User: The target is a PqqD family protein from Eubacteriales: MKIKNGFVMKEVAGSNVVVKVCGNVDFDSMMTLNESAAILWKKLEDGADFAQLIETLLTEYETNRKTAEKDVLVFVKKLEDAGILE

The starting nanobody is: QVQLQESGGGLVQAGGSLRLSCAASGSDLSTLISGWYRQAPGKEREFVATILSGGYIHYADSVKGRFTISRDNAKNTVYLQMNSLKPEDTAVYYCAVIEVSPGFSNDGYDYWGQGTQVTVSS

Predicted starting complex, target first:
Amino acid sequence: MKIKNGFVMKEVAGSNVVVKVCGNVDFDSMMTLNESAAILWKKLEDGADFAQLIETLLTEYETNRKTAEKDVLVFVKKLEDAGILE
Amino acid sequence: QVQLQESGGGLVQAGGSLRLSCAASGSDLSTLISGWYRQAPGKEREFVATILSGGYIHYADSVKGRFTISRDNAKNTVYLQMNSLKPEDTAVYYCAVIEVSPGFSNDGYDYWGQGTQVTVSS
Repeated sequence: MKIKNGFVMKEVAGSNVVVKVCGNVDFDSMMTLNESAAILWKKLEDGADFAQLIETLLTEYETNRKTAEKDVLVFVKKLEDAGILE
Repeated sequence: QVQLQESGGGLVQAGGSLRLSCAASGSDLSTLISGWYRQAPGKEREFVATILSGGYIHYADSVKGRFTISRDNAKNTVYLQMNSLKPEDTAVYYCAVIEVSPGFSNDGYDYWGQGTQVTVSS
């Protein structure tokens, strides 16, 4: 799983914001990511599978595998629905 | 409220096949994350397979190549086709769905079926 070309994440006013860029920034495509989602986004920029994303959350947070699995599934679903994944 | 009803479990010889079904009511599976989990005696519940609303599928390494998850949106049902069954596949199999809140929330609500017993004899 990998982020499509033309999507970038930037920090704006303390928030992580994803926008589509195809020559120009498409402000209608803005999406705000919380801290955990931003960490997963960075992994997906280089390409990652579900196992790698789950381990990333387990390493970065005091959470259990069940919670991490759910958070990854929910995040990937949102990216899939938005057409952001290759 | 989502309700889930599993069926298709039973006793089967090693090398055999079973097809589990999970019929959903109260919500449309085409908009949900759907999956199968299992719990063997004395072990924690473990992930088996999931299918996302857009069709991304993920399998546990232990079942990859032997199990196939699918969804029939017209019947509002998710399936698990289990082939080349092994005694270590013996467990109660649970259907689960996640209903994801719209917007920027990372929250989702889990709904679980009652489980169906799969027993694989050697």

Which site are we looking at?

Expert: A mostly helical surface, including the target's stretch from Lys66 to Ala82 and nearby strand and loop residues. Numbering runs sequentially along each chain, without an antibody scheme. All structures and effects on binding here are a prediction model's presumably reasonable guesses, not measurements. Each trial alters the best design so far, called the parent.

User: What do I33R, G54N and F104D do together?

Expert: The modelled interaction gets weaker. There is one replacement in each binding loop (CDR), but neither this variant nor the parent can be placed reliably on the target, so contacts offer no explanation.

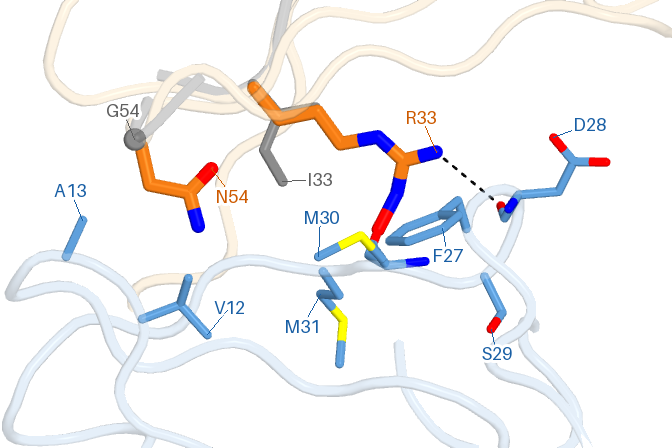
I33R and G54N near target Val12, Ala13 and Phe27 to Met31, with the old binder laid onto the new pose, old side chains gray, new ones orange and target residues blue. Here and below, any dashes link polar atoms that lie close in one sampled model; only those that persist from model to model count as bonds in the text.

User: What about T50R, in CDR2?

Expert: It also weakens the modelled interaction. The binder's placement remains uncertain, leaving the cause unclear, and the starting design stays the parent.

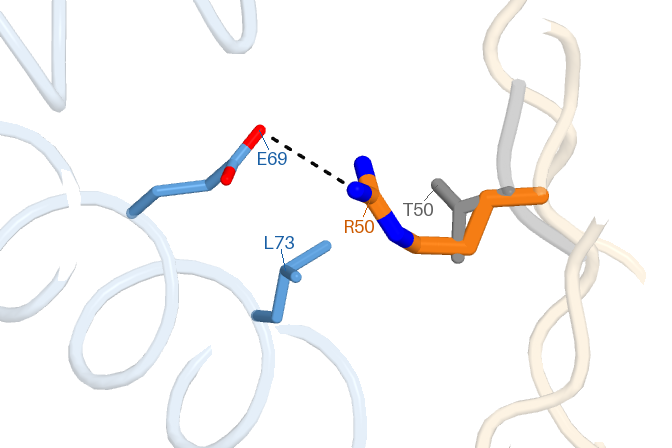
T50R with target Glu69 and Leu73.

User: And F104W with N106L, in CDR3?

Expert: The modelled interaction becomes far stronger, and this is the new parent. The binder now has a well-defined pose. Its Trp104 lies against target Met31, Leu33, Phe75, Lys78, Leu79, Ala82 and Ile84, while its Leu106 meets target Ala37, Asp71, Val74 and Phe75. A larger ring and a nonpolar replacement for an amide probably suit this largely hydrophobic surface, though the trial does not separate their contributions.

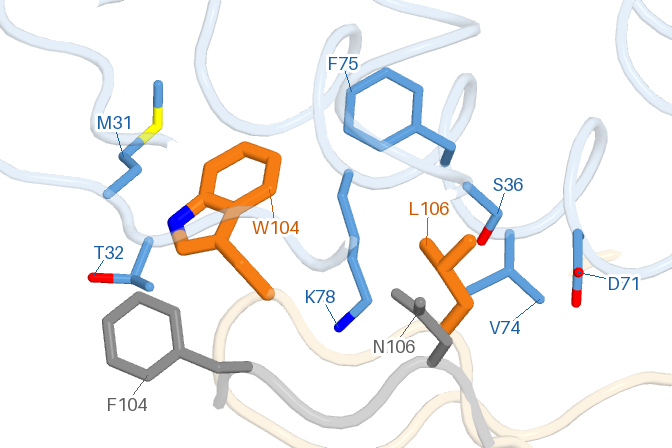
F104W and N106L with target Met31, Asp71, Val74, Phe75 and Lys78.

User: How do L52G and Y56D fare in CDR2?

Expert: The predicted interaction is far weaker, and the pose becomes uncertain again. In the parent, Leu52 rests on target Phe50, Val76 and Lys77. Binder Tyr56 contacts target Met1, Glu80 and Leu85, with hydrogen bonds to Glu80 and the Glu86 backbone. Glycine removes a nonpolar side chain, and aspartate may be repelled by target Glu80; either could be responsible.

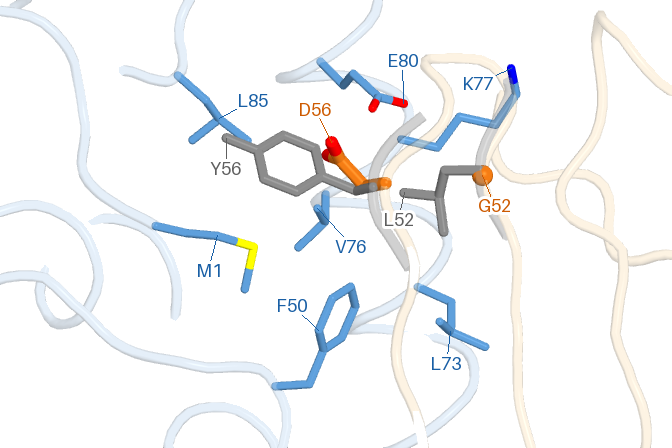
L52G and Y56D laid onto the parent's pose, with target Met1, Phe50, Val76, Lys77, Glu80 and Leu85.

User: What happens with S105G, in CDR3?

Expert: Modelled strength stays about the same, so the parent is kept. Both residues hydrogen-bond through the backbone to target Lys78, suggesting that the serine side chain matters little. Binder Val100 gains contact with that lysine, without evident benefit.

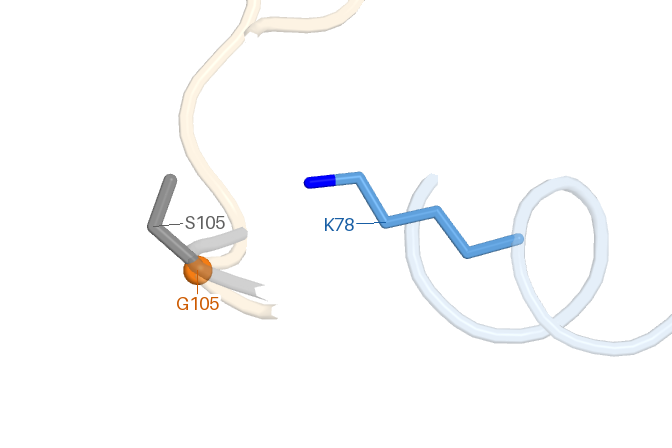
S105G with target Lys78.

User: And Y56S with L106N?

Expert: The pair weakens the modelled interaction. Binder Ser56 hydrogen-bonds to target Glu80 but lacks the tyrosine's packing, and binder Gly54 and Gly55 lose their bonds to that glutamate. Binder Asn106 bonds to target Ser36 and still touches Asp71, but gives up Ala37, Val74 and Phe75. The new polar contacts apparently cannot make up for the lost packing.

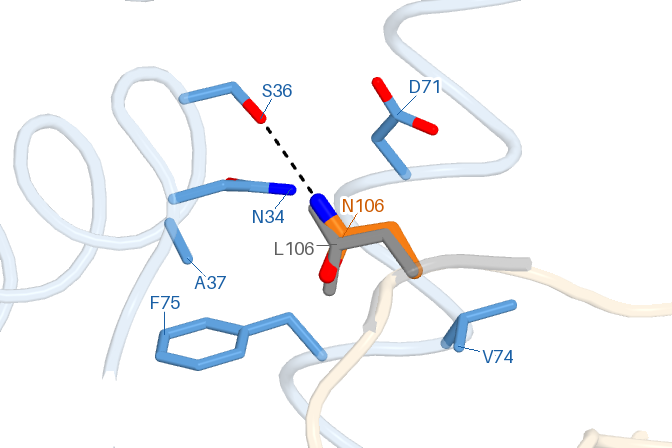
L106N with target Ser36, Ala37, Asp71, Val74 and Phe75.

User: What does H58F do in CDR2?

Expert: It strengthens the modelled interaction and is carried forward. Histidine touches only target Phe50, whereas phenylalanine also reaches Met1, Leu73 and Val76, a hydrophobic patch that plausibly prefers the less polar ring. The binder's framework Phe47 also gains contact with target Phe50, although binder Ser105 loses its bond to target Lys78.

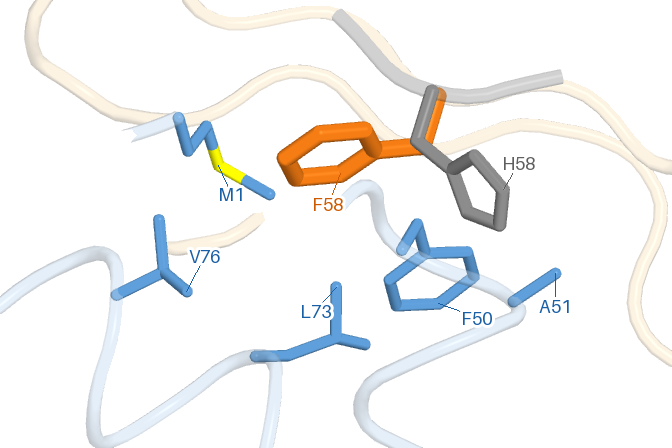
H58F with target Met1, Phe50, Leu73 and Val76.

User: How about S53Y, in the same loop?

Expert: The computed interaction gets weaker. Serine hydrogen-bonds to target Lys77 and Asp81, while tyrosine only grazes Glu80. Binder Thr31 also loses its backbone bond to target Lys77. The ring may be too bulky to put its hydroxyl where serine's sits.

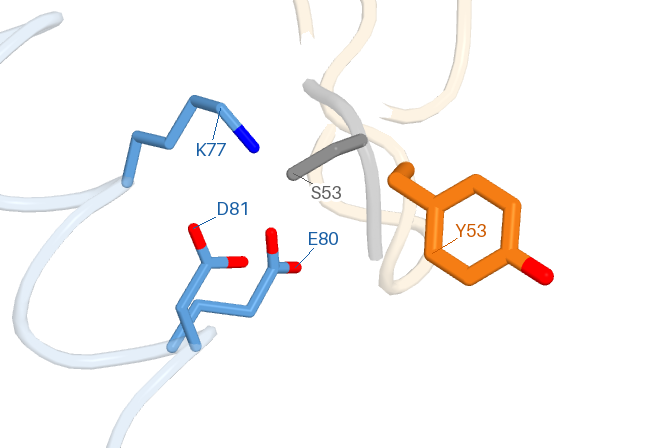
S53Y with target Lys77, Glu80 and Asp81.

User: And Y56R?

Expert: A stronger modelled interaction makes this the new parent. Arginine keeps the contact with target Met1 and forms a salt bridge with Glu80. That charge pairing seems to outweigh losing the tyrosine's contacts with target Leu85 and Glu86, along with the backbone bonds from binder Gly54 and Gly55 to target Glu80.

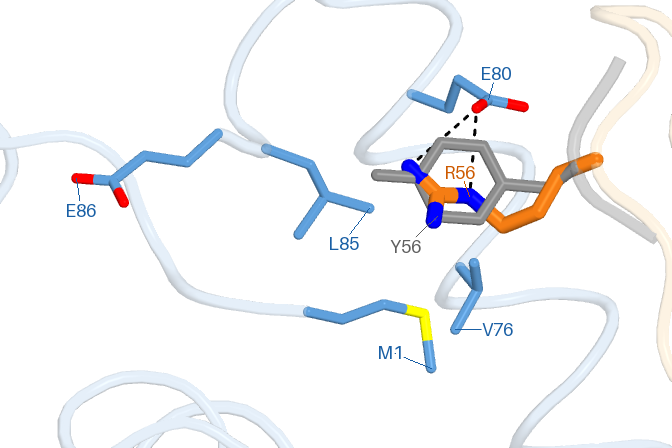
Y56R with target Met1, Glu80, Leu85 and Glu86.

User: What does S105G do on this parent?

Expert: Again the modelled interaction is essentially unchanged, and serine stays. Here serine only brushes target Val74 and Lys78. Glycine restores the backbone bond to that lysine, while binder Trp104 loses touch with target Leu33.

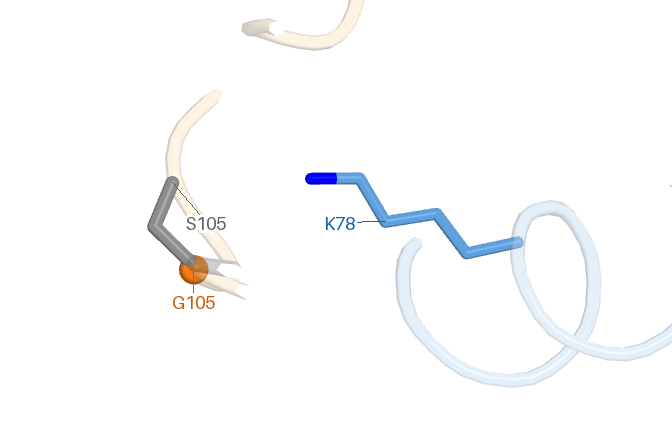
S105G beside target Lys78.

User: What about D110E, in CDR3?

Expert: Predicted strength holds about level, so the replacement is not kept. Aspartate forms a salt bridge with target Lys70, which the longer glutamate scarcely contacts. Binder Ile98 and Gly108 also let go of that lysine, but binder Leu106 gains a backbone bond to it, perhaps compensating.

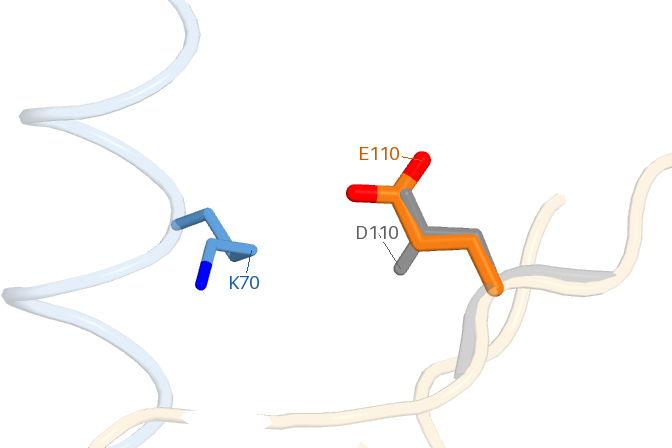
D110E with target Lys70.

User: And R56P?

Expert: The modelled interaction weakens. Proline sits against target Glu80 but lacks arginine's salt bridge and its contact with target Met1, losses that probably explain the decline.

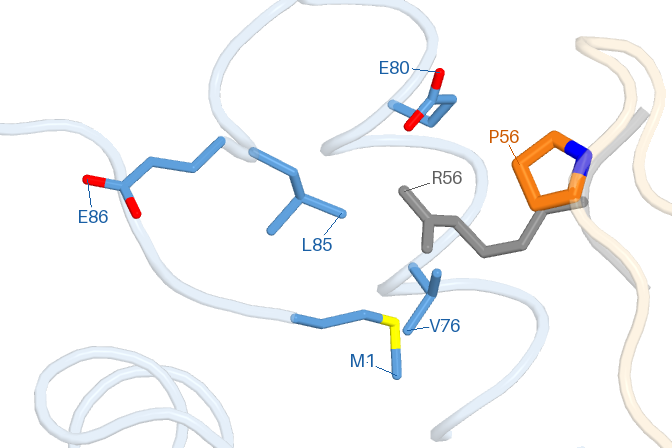
R56P with target Met1, Val76 and Glu80.

User: How does E99D fare in CDR3?

Expert: It makes no appreciable difference to the modelled interaction, and the parent stands. Neither residue keeps a consistent contact with the target, and the charge is conserved.

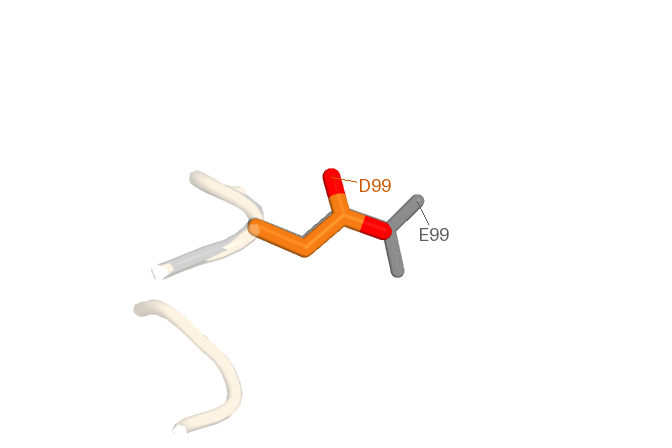
E99D, with no target residue near enough to draw.

User: And S101Y, in that loop?

Expert: The computed interaction is about as strong as before, so serine remains. Both residues bond to target Lys78 through the backbone, and the ring adds no contact.

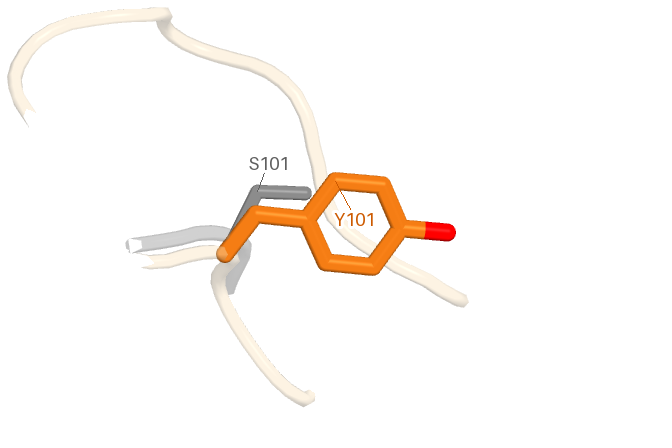
S101Y, with no target residue close enough to show.

User: What comes of combining G54R, S101G and D110E?

Expert: Together they make the modelled interaction stronger, and all three enter the parent. Where binder Gly54 hardly reaches target Glu80, arginine lies against both Glu80 and Asp81, placing positive charge by an acidic patch. Binder Gly101 keeps the backbone bond to target Lys78, and binder Pro102 and Ser105 gain their own, perhaps helped by glycine's flexibility. Binder Glu110 gives up the salt bridge to target Lys70, and binder Leu106 trades target Val74 for Ser36. D110E alone is neutral, but no trial isolates the other two, so the credit belongs to the combination.

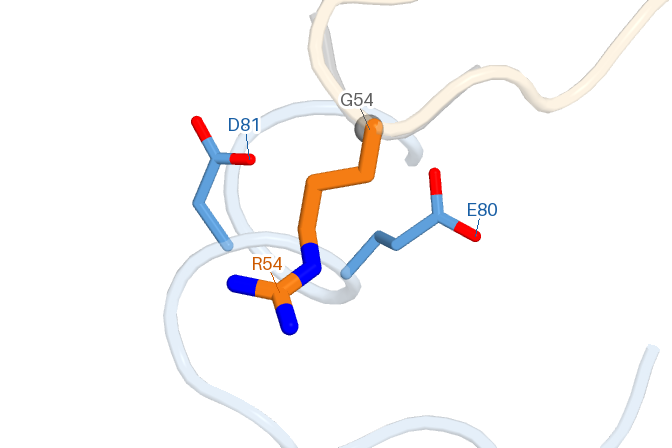
G54R with target Glu80 and Asp81.

User: What about G101L with L106N?

Expert: This gives a weaker modelled interaction and is dropped. Binder Leu101 retains the backbone bond to target Lys78, though binder Pro102 loses its own. Binder Asn106 hydrogen-bonds to target Ser36 and Asp71 but loses Ala37 and Phe75. Both trials containing L106N fall behind, suggesting a preference for leucine, although each includes another replacement.

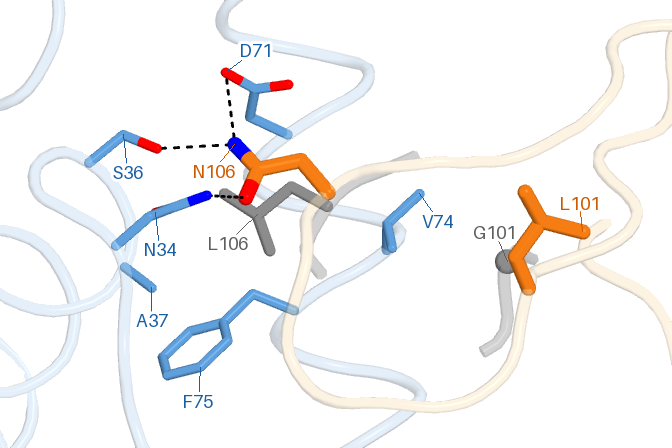
G101L and L106N with target Ser36, Ala37, Asp71 and Phe75.

User: Which design is best overall?

Expert: The one carrying G54R, Y56R, H58F, S101G, F104W, N106L and D110E. Its modelled interaction is far stronger than the starting design's, and its interface is confidently predicted.

Its sequence is: QVQLQESGGGLVQAGGSLRLSCAASGSDLSTLISGWYRQAPGKEREFVATILSRGRIFYADSVKGRFTISRDNAKNTVYLQMNSLKPEDTAVYYCAVIEVGPGWSLDGYEYWGQGTQVTVSS

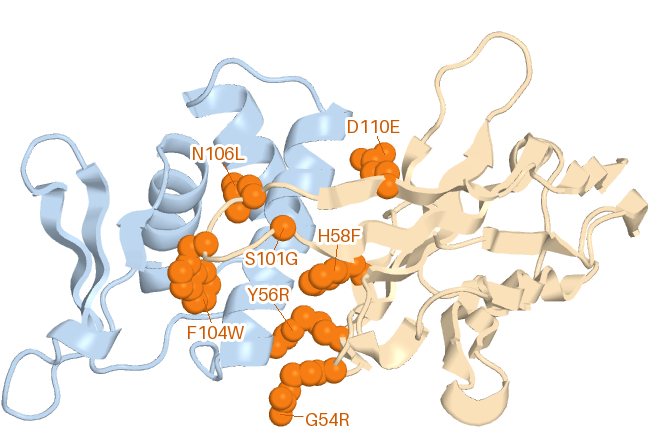
The final complex, with the target pale blue, the binder pale orange and side chains that differ from the start as orange spheres.

User: What does this target want from a binder?

Expert: The predictions favor covering two hydrophobic areas. In CDR3, a large aromatic at 104 and leucine at 106 surround target Phe75. In CDR2, Phe58 covers target Met1, Phe50, Leu73 and Val76, with binder Leu52 alongside.

Near the target's acidic Glu80 and Asp81, they favor arginine at binder position 56, possibly another at 54, and a small hydrogen-bonding residue at 53. Target Lys78 is held largely by CDR3 backbone, and binder positions 101 and 105 tolerate the single replacements tried, as do 99 and 110.

They disfavor tyrosine at binder position 53 and proline at 56. With less certainty, since these come in combinations, they also argue against glycine at 52, aspartate or serine at 56, and polar residues at 104 or 106.